Designing a minibinder against a Methylobacterium glyoxalase

The target was a glyoxalase from Methylobacterium sp. Leaf86: MNGDVGSTGGAILDHIEFAVADAERSRRFYEGALGSLGISVVIRLGPERSRTGGTRYGMGQDGYPRIWFHDGEAPGTPIHLALATSKRDIVNAFHRAALAAGGIDNGAPGIREQYHPSYYAAFVRDPDGNNIEVVCQVSN

The starting design was a 63-residue minibinder: MKTIDILDYSPKPDDNGYVYVYVRDDNGNERVFAFPASLIPSDDEVDILMELHPLIRKAEAEE

Predicted starting complex, target first:
């Protein structure tokens, strides 16, 4: 299917932001963990200007920063974030890379039939305890 | 630039309505970009950065 600016109809989140204990630690984790999704750091705001006196990172695909985190203020209660992909191999690669980046295993790649027959997902906790999921729901 | 590393930006526009954004490039060199403040209407830090990002990319590509 060809890409279209208006074809994001299933996605209602444009971007998210959360506080972390150590922005450089989180940056290293997420750059390692999310590479298979084509997600990398695209923008940084240093501590001189940032609202909190810490560092703020924006990560995304194709240069559009959709996942933001910062330090300089206390993290909230851990969140659950699920990122979508169209390929099960990307789910597998995420799990391996996130564990290699220091994440804690929270669910190996596999079908979660109780959710949906084609729900293929993996789960890793980030350094702050956030539950990061990558899911593929494309039918075989 | 692989990552846009913003060091600082003007807290308010100058007399001509421009804001200045100070960026460190991949080689460690400091660069300055100027934009009309009307292009960055937000007060929220993430929204300001999301507005600045494409402006800086466009200005970079035009050099």
């Amino acid at each position: 299917m060809n890409g279209d600016v208006g074809s994001t109809g299933g996605a209602i989140l444009d971007h998210i932001e959360f506080a972390v204990a150590d922005a450089e630690r989180s940056r290293r984790f997420y750059e390692g963990a999310l590479g298979s999704l084509g997600i990398s750091v695209v923008i940084r705001l240093g501590p001189e200007r940032s609202r909190t006196g810490g560092t703020r990172y924006g990560m995304g695909q194709d240069g559009y920063p959709r996942i933001w985190f910062h330090d300089g203020e206390a993290p909230g209660t851990p969140i659950h974030l699920a990122l979508a992909t169209s390929k099960r191999d990307i789910v597998n690669a995420f799990h391996r890379a996130a564990l290699a980046a220091g994440g804690i295993d929270n669910g190996a790649p596999g079908i979660r039939e109780q959710y949906h027959p084609s729900y293929y997902a993996a789960f890793v906790r980030d350094p702050d305890g956030n539950n990061i999921e990558v899911v593929c729901q494309v039918s075989n | 630039m692989k990552t846009i590393d913003i060091l600082d930006y003007s807290p308010k526009p100058d007399d001509n309505g421009y804001v200045y954004v100070y960026v460190r490039d991949d080689n460690g060199n400091e660069r300055v970009f100027a934009f009309p403040a009307s292009l960055i209407p937000s007060d929220d830090e993430v929204d300001i950065l999301m507005e600045l990002h494409p402006l800086i990319r466009k200005a970079e590509a035009e050099e």

Every complex described here was modeled, and every binding outcome is a prediction drawn from those models, not a measurement.

The binder's first strand lay alongside a target strand, with its Ile4 and Ile6 making backbone hydrogen bonds to the target's Val42, Arg44 and Gly46. Its Asp5 and Asp8 formed salt bridges with target Arg44 and Arg49. Its first helix presented Glu45, Val46, Leu49, Met50 and His53 to a neighboring target surface that included Ile43, Leu45, Arg56 and Trp68. Each variant was made from, and compared with, the best design so far, called the working design.

1. The first variant changed Ile4 to Tyr and Asp5 to Lys. Ile4 had paired its backbone with target Val42 and Arg44, and Asp5 had formed a salt bridge with that arginine. The variant was predicted to bind far worse and could not be placed reliably. Lysine facing arginine may have turned attraction into repulsion, though the bulky tyrosine could also have contributed.

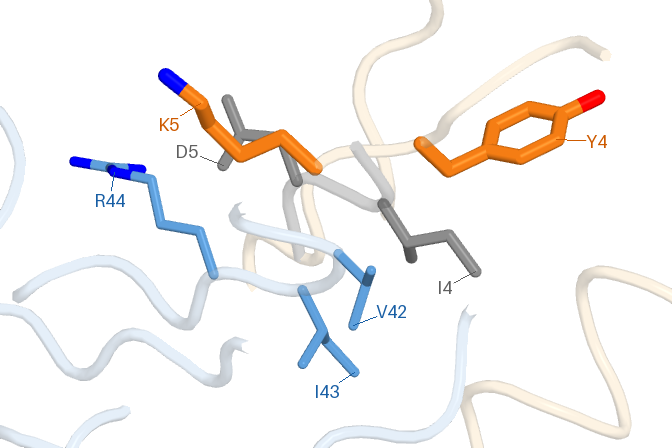
Ile4 to Tyr and Asp5 to Lys, overlaid on the earlier pose, with old side chains gray, new ones orange, and target Val42, Ile43 and Arg44 blue. Throughout, dashed lines are the polar contacts of just the one model drawn; a bond that most other predictions lack is treated as absent in the text.

2. Ile4 to Ala altered the same paired strand, while Leu49 to Asp replaced a helix residue resting against target Leu45 and Trp68. This combination came out far behind in the prediction, with no dependable binding geometry. Burying a carboxylate against hydrophobic side chains is costly, and alanine favors strands less than isoleucine does, so both were plausible causes.

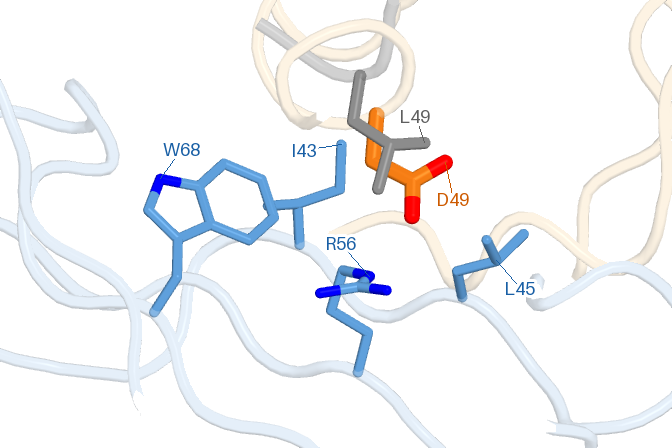
Leu49 to Asp, overlaid on the earlier pose, with target Ile43, Leu45, Arg56 and Trp68.

3. Glu45 to Gly and Val46 to Leu changed neighbors in the helix. Glu45 had made a salt bridge to target Arg56 and a hydrogen bond to the backbone of target Arg51; Val46 had touched target Glu17, Arg56 and Trp68. Predicted binding diminished sharply, and the binder's position became uncertain. Glycine lacks glutamate's acidic side chain and tends to destabilize helices, which may explain much of the loss.

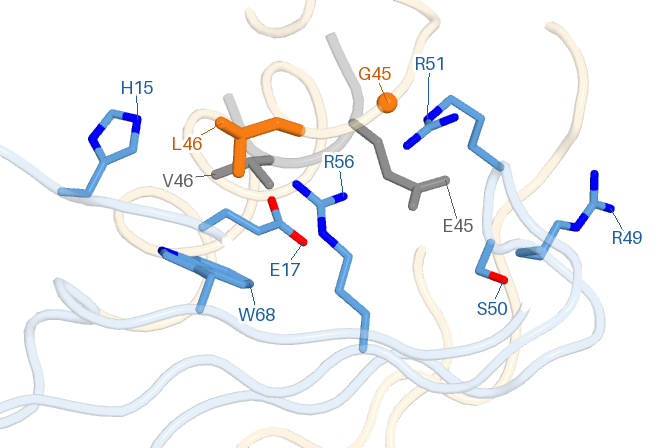
Glu45 to Gly and Val46 to Leu, with target His15, Glu17, Arg49, Ser50, Arg51, Arg56 and Trp68.

4. Lys2 to Glu came with His53 to Asn. Lys2, in a loop, had only grazed target Val41 and Val42, while His53 had touched target Ile43 and hydrogen-bonded to the backbone of target Gly63. The pair was predicted to boost binding and entered the working design. Asn53 kept that hydrogen bond, binder Ile4 took over from Thr3 in touching target Ile43, and binder Arg57 gained a hydrogen bond to the target's Val42 backbone. The smaller asparagine may have let the helix settle better, but its effect was not isolated.

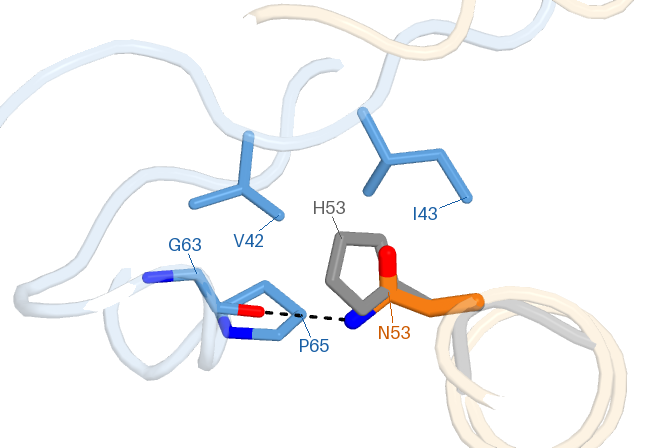
His53 to Asn, with target Val42, Ile43, Gly63 and Pro65.

5. Asp43 to Leu and Asp44 to Glu changed the loop before the binder's helix. The backbone of Asp43 had hydrogen-bonded to target Arg51, which Asp44 only brushed. The result was expected to be a much weaker binder, and its placement was unresolved. Losing an acid near the arginine, or disturbing the entry into the helix, could have been responsible.

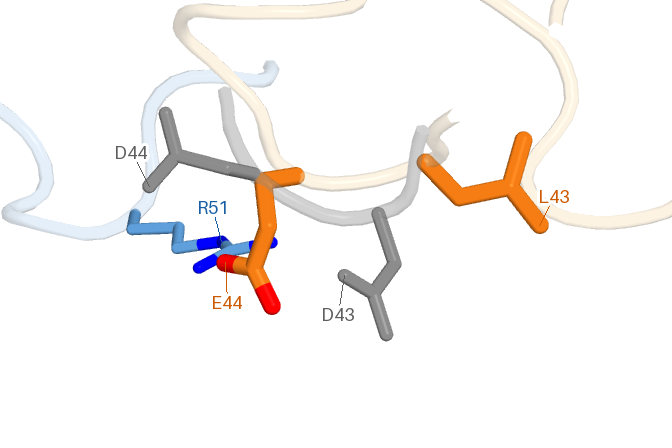
Asp43 to Leu and Asp44 to Glu, overlaid on the earlier pose, with target Arg51.

6. Glu2 to Gln, at the fringe near target Val41 and Val42, accompanied Ile6 to Asp. Besides pairing its backbone with the target, Ile6 had nestled against target Ile43 and Leu45. The variant was predicted to bind far worse, with no trustworthy arrangement of the complex. The likelier cause was Asp6, a charged and poor strand former put where a hydrophobic side chain had been.

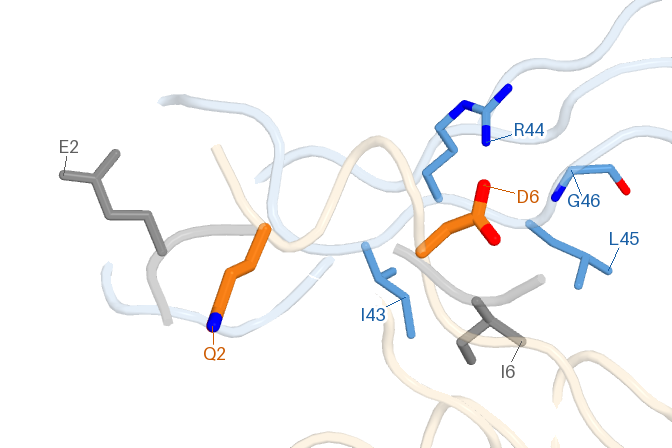
Ile6 to Asp and Glu2 to Gln, overlaid on the earlier pose, with target Ile43, Arg44, Leu45 and Gly46.

7. Tyr9 to Asp was paired with Asn53 to Ile. Tyr9, in the strand, had lain against target Leu45 and Arg49, and Asn53 had bonded to the target's Gly63 backbone. In the prediction, this variant came out far behind. Asp9 scarcely reached target Arg49, and Ile53 touched target Ile43 and Pro65 without the hydrogen bond. Binder Arg57 also let go of target Val42. The new hydrophobic contacts apparently could not repay these losses.

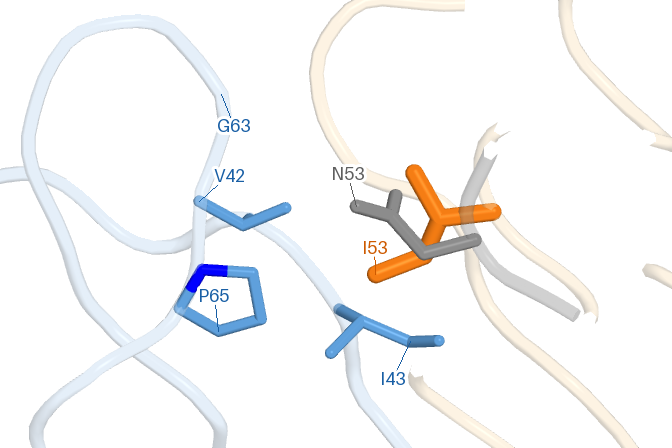
Asn53 to Ile, with target Val42, Ile43, Gly63 and Pro65.

8. Next came Val46 to Trp and Leu49 to Ile. Both old residues had touched target Trp68, and Leu49 also met target Ile43 and Leu45. The substitutions were predicted to diminish binding greatly. Ile49 kept those partners, while Trp46 traded target Glu17 for His15, which binder Met50 no longer touched. The large indole may have crowded the site, although isoleucine's different branching could also have mattered.

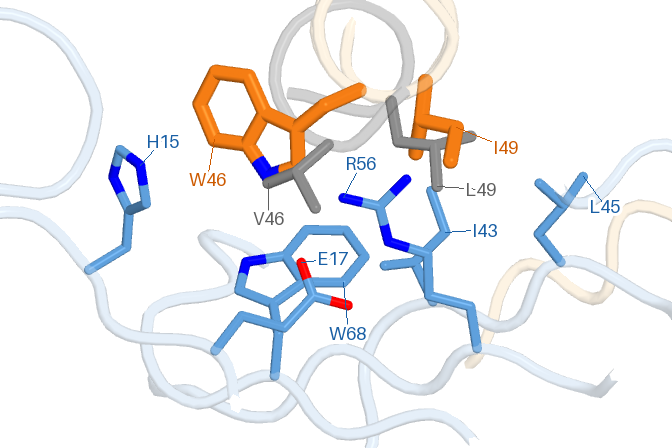
Leu49 to Ile and Val46 to Trp, with target His15, Glu17, Ile43, Leu45, Arg56 and Trp68.

9. Ile4 to Val shortened a strand residue touching target Ile43, and Asp43 to Leu replaced the loop residue whose backbone bonded to target Arg51. A much weaker binder was expected. Val4 preserved the strand's contacts, whereas Leu43 made no lasting contact with the target. Together with variant 5, this suggested that the binder's Asp43 mattered, though it was never changed alone.

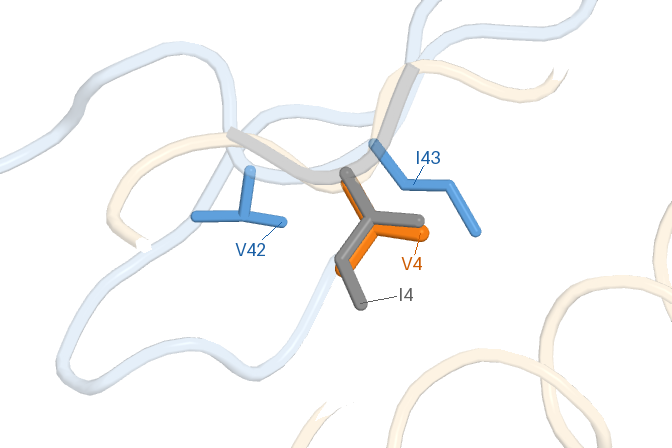
Ile4 to Val, with target Val42 and Ile43.

10. Glu2 to Lys restored the original residue near target Val41 and Val42, and Pro54 to Ala changed a helix position with no steady hold on the target. This variant came out ahead in the prediction and became the working design. Lys2 remained peripheral and Ala54 stayed off the interface. Elsewhere, binder Asp43 gained a salt bridge to target Arg51, binder Glu45 a hydrogen bond to target Ser50, and binder Asn53 contact with target Pro65, while binder Ile6 lost its bond to target Gly46. Proline interrupts a helix's backbone hydrogen bonding, so alanine plausibly helped the helix position its other residues.

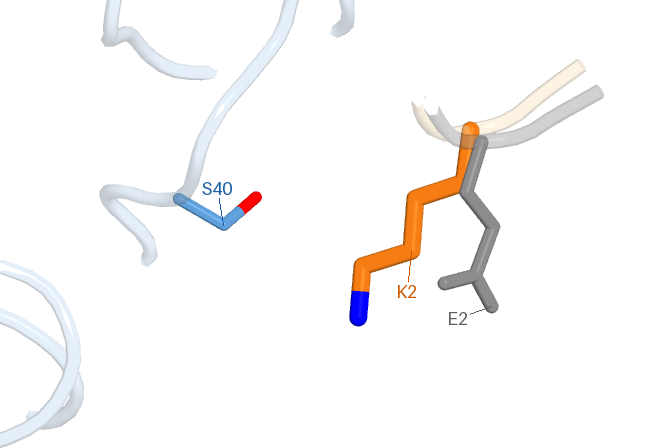
Glu2 to Lys, with target Ser40.

11. Ser42 to Gly, in a loop, and Leu52 to Phe, in the helix, changed binder residues that had no persistent target contact. Predicted binding was about the same, and the working design was kept. Gly42 grazed target Arg51 and Phe52 stayed clear of the target. Binder Asp43 lost its salt bridge and binder Leu49 its contact with target Ile43, suggesting that not every modeled contact was essential.

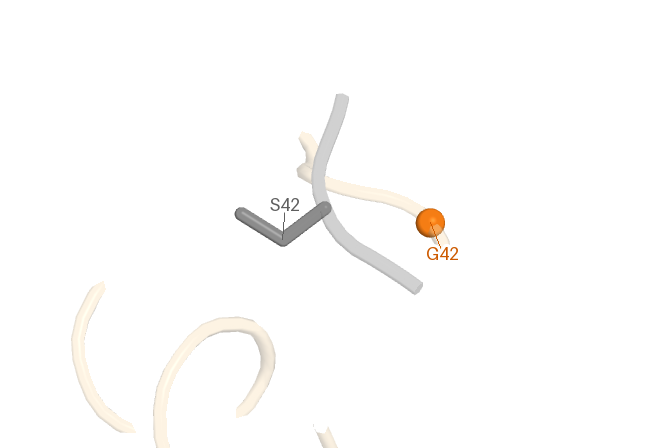
Ser42 to Gly, with no target residue near enough to draw.

12. Thr3 to Phe was combined with Glu45 to Trp. Thr3 had hydrogen-bonded to the target's Val41 backbone, and Glu45 had made polar contacts with target Ser50, Arg51 and Arg56. The variant was predicted to bind far worse. Phe3 lay against target Val41, Ile43 and Arg44, and Trp45 against target Arg51 and Arg56, but the hydrogen bonds and salt bridge were gone. Aromatic bulk seemed a poor replacement for them.

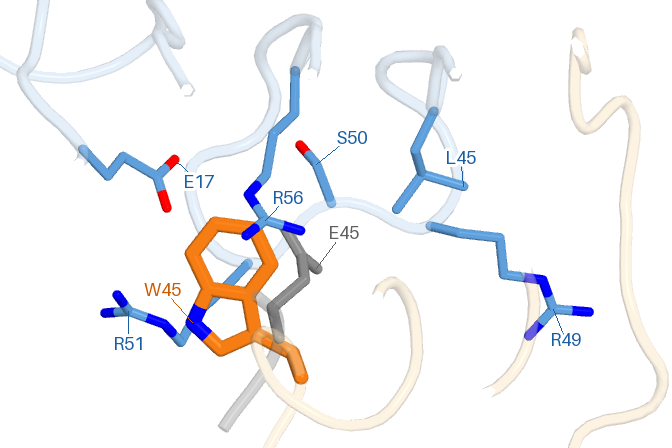
Glu45 to Trp, with target Glu17, Leu45, Arg49, Ser50, Arg51 and Arg56.

13. Glu45 to Lys reversed the charge facing target Arg56, and Met50 to Arg replaced a helix residue touching target His15, Tyr64 and Trp68. Together they were predicted to diminish binding severely. Arg50 gained a salt bridge to target Asp14 and a hydrogen bond to target Tyr64, but Lys45 lost steady contact and binder Asp43 released target Arg51. Repulsion between the lysine and the target's arginines probably outweighed any gain.

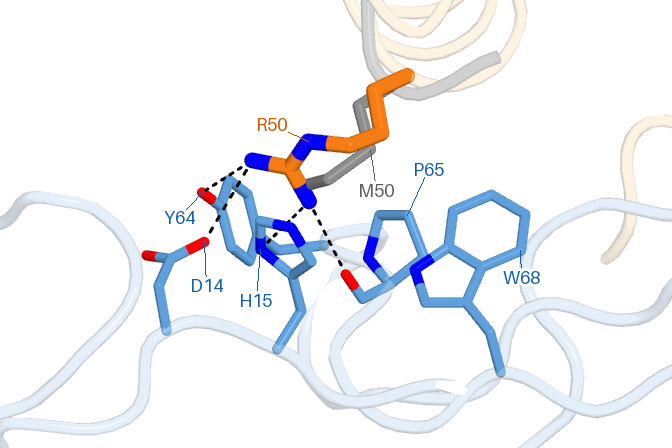
Met50 to Arg, with target Asp14, His15, Tyr64, Pro65 and Trp68.

14. Leu7 to Phe changed a strand residue that skimmed target Arg49, and Leu49 to Val shortened the side chain against target Ile43, Leu45 and Trp68. The variant came out behind in the prediction. Phe7 only brushed target Glu48 and Val49 kept the leucine's partners, but binder Glu45 and Arg57 lost hydrogen bonds to target Ser50 and Gly63, respectively. Valine, smaller and less suited to helices, may have fitted less snugly.

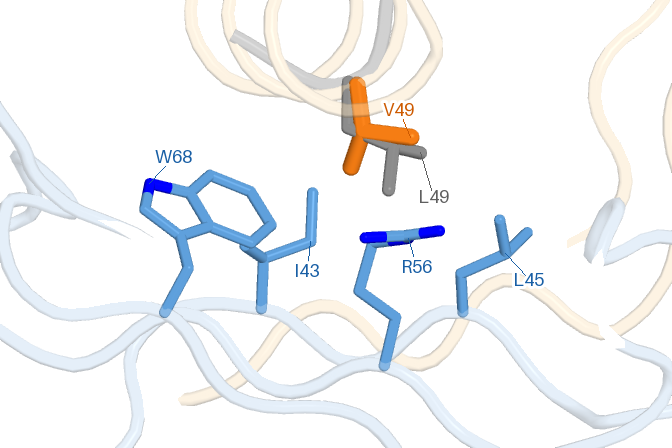
Leu49 to Val, with target Ile43, Leu45, Arg56 and Trp68.

15. Ser10 to Trp, at a loop position just reaching target Arg49, came with Glu45 to Tyr, at the position bonded to target Ser50, Arg51 and Arg56. This was expected to be a far weaker binder. Trp10 stayed marginal. Tyr45 covered the same residues as glutamate and bonded to the target's Arg49 backbone, but made no salt bridge, and binder Tyr9 lost its hold on that arginine. Filling the space without the charge appeared insufficient.

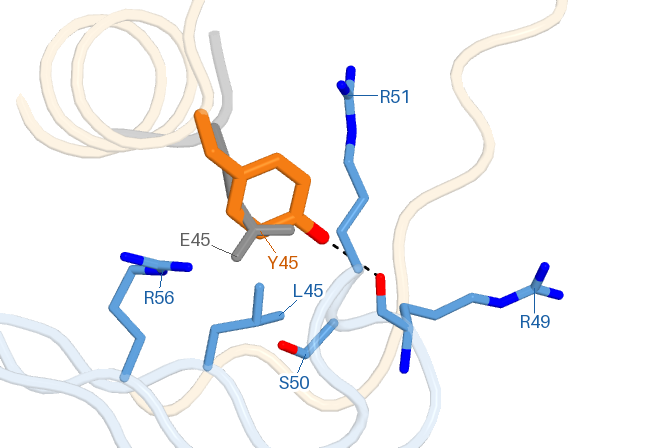
Glu45 to Tyr, with target Leu45, Arg49, Ser50, Arg51 and Arg56.

16. Leu49 to Asp was joined by Arg57 to Ser. Leu49 had sat among target Ile43, Leu45 and Trp68, while Arg57 had reached from the helix to the backbone of target Val42 and Gly63. The variant was predicted to bind much worse, and no reliable complex emerged. As in variant 2, a charge on the hydrophobic patch was a likely cause, and serine was probably too short to replace arginine's hydrogen bonds.

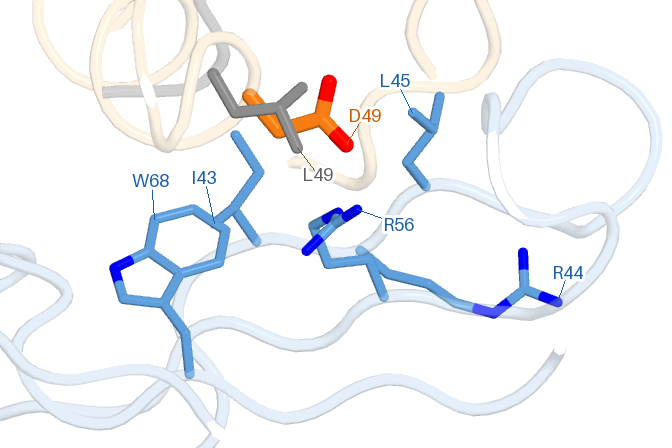
Leu49 to Asp, overlaid on the earlier pose, with target Ile43, Arg44, Leu45, Arg56 and Trp68.

17. Pro11 to Glu altered a loop residue lightly touching target Arg49, and Arg57 to Tyr replaced the side chain bonded to target Val42 and Gly63. The pair was predicted to diminish binding. Glu11 formed a salt bridge with target Arg49, but Tyr57 found no stable partner and binder Glu45 lost its bond to target Ser50. The added salt bridge seemingly did not make up for the missing hydrogen bonds.

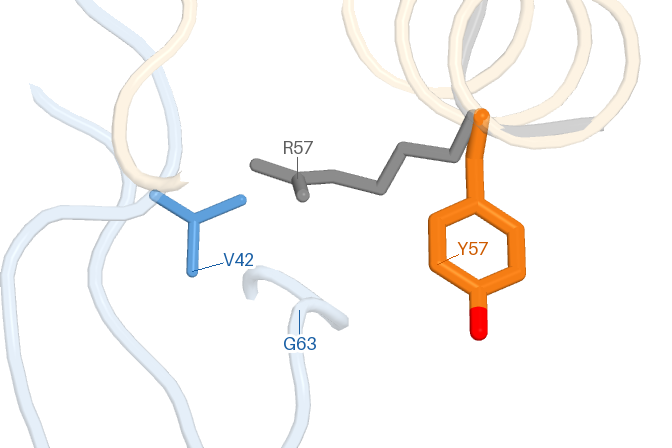
Arg57 to Tyr, with target Val42 and Gly63.

18. Leu49 to Met changed the residue against target Ile43, Leu45 and Trp68, and Arg57 to Phe the one bonded to target Val42 and Gly63. The prediction put this variant far behind. Met49 kept the leucine's partners and also reached target Arg44 and Arg56, while Phe57 made no sustained contact. Phenylalanine's ring cannot supply arginine's hydrogen bonds, and flexible methionine may have touched more without fitting better.

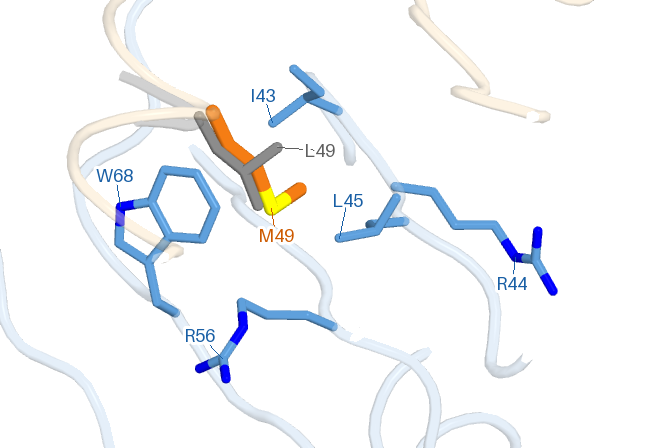
Leu49 to Met, with target Ile43, Arg44, Leu45, Arg56 and Trp68.

19. Glu45 to Tyr and Arg57 to Phe were made together. Glu45 had engaged target Ser50, Arg51 and Arg56, and Arg57 the target backbone at Val42 and Gly63. The variant was expected to be a much weaker binder, and where it sat was unclear. The helix had probably lost polar anchors at both ends of its contact face.

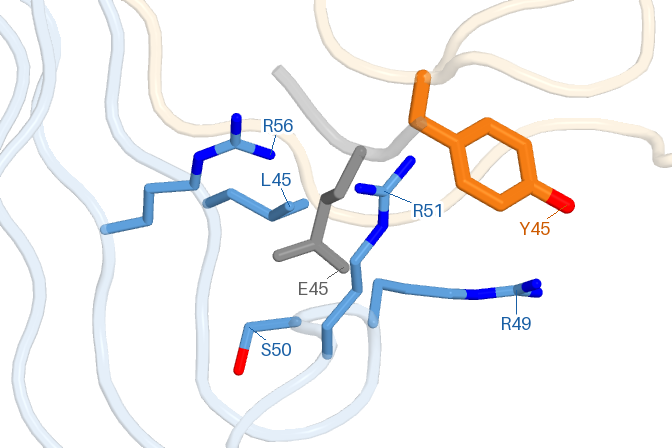
Glu45 to Tyr, shown with target Leu45, Arg49, Ser50, Arg51 and Arg56.

The best design overall was variant 10: MKTIDILDYSPKPDDNGYVYVYVRDDNGNERVFAFPASLIPSDDEVDILMELNALIRKAEAEE

It was predicted to bind far better than the starting design, with a confidently modeled interface. Because position 2 had returned to lysine, it differed from the start only by His53 to Asn and Pro54 to Ala.

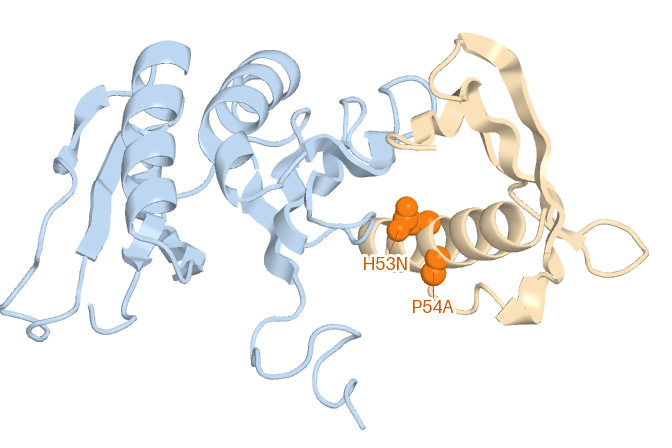
The whole final complex, with the target pale blue, the binder pale orange, and side chains that differ from the start as orange spheres.

Against this target, the predictions favored a binder strand paired with the target's Val42 to Arg44, carrying hydrophobic Ile4, Ile6 and Tyr9 over target Ile43 and Leu45, and acidic Asp5 and Asp8 opposite target Arg44 and Arg49. On the binder's helix, they favored moderately sized hydrophobic residues around target Trp68: Val46, Leu49 and Met50. Polar anchors flanked that patch. On one side, binder Asp43 and Glu45 met target Arg51 and Arg56. On the other, binder Asn53 and Arg57 gave hydrogen bonds to the target backbone, with alanine in place of proline at position 54.

Because substitutions came in pairs, these preferences for individual positions are inferences. Still, every variant that replaced binder Asp43, Glu45, Leu49 or Arg57 was predicted to bind worse. The predictions argued against putting charge on the hydrophobic patch, placing lysine opposite the target's arginines, and trading polar anchors for aromatic bulk.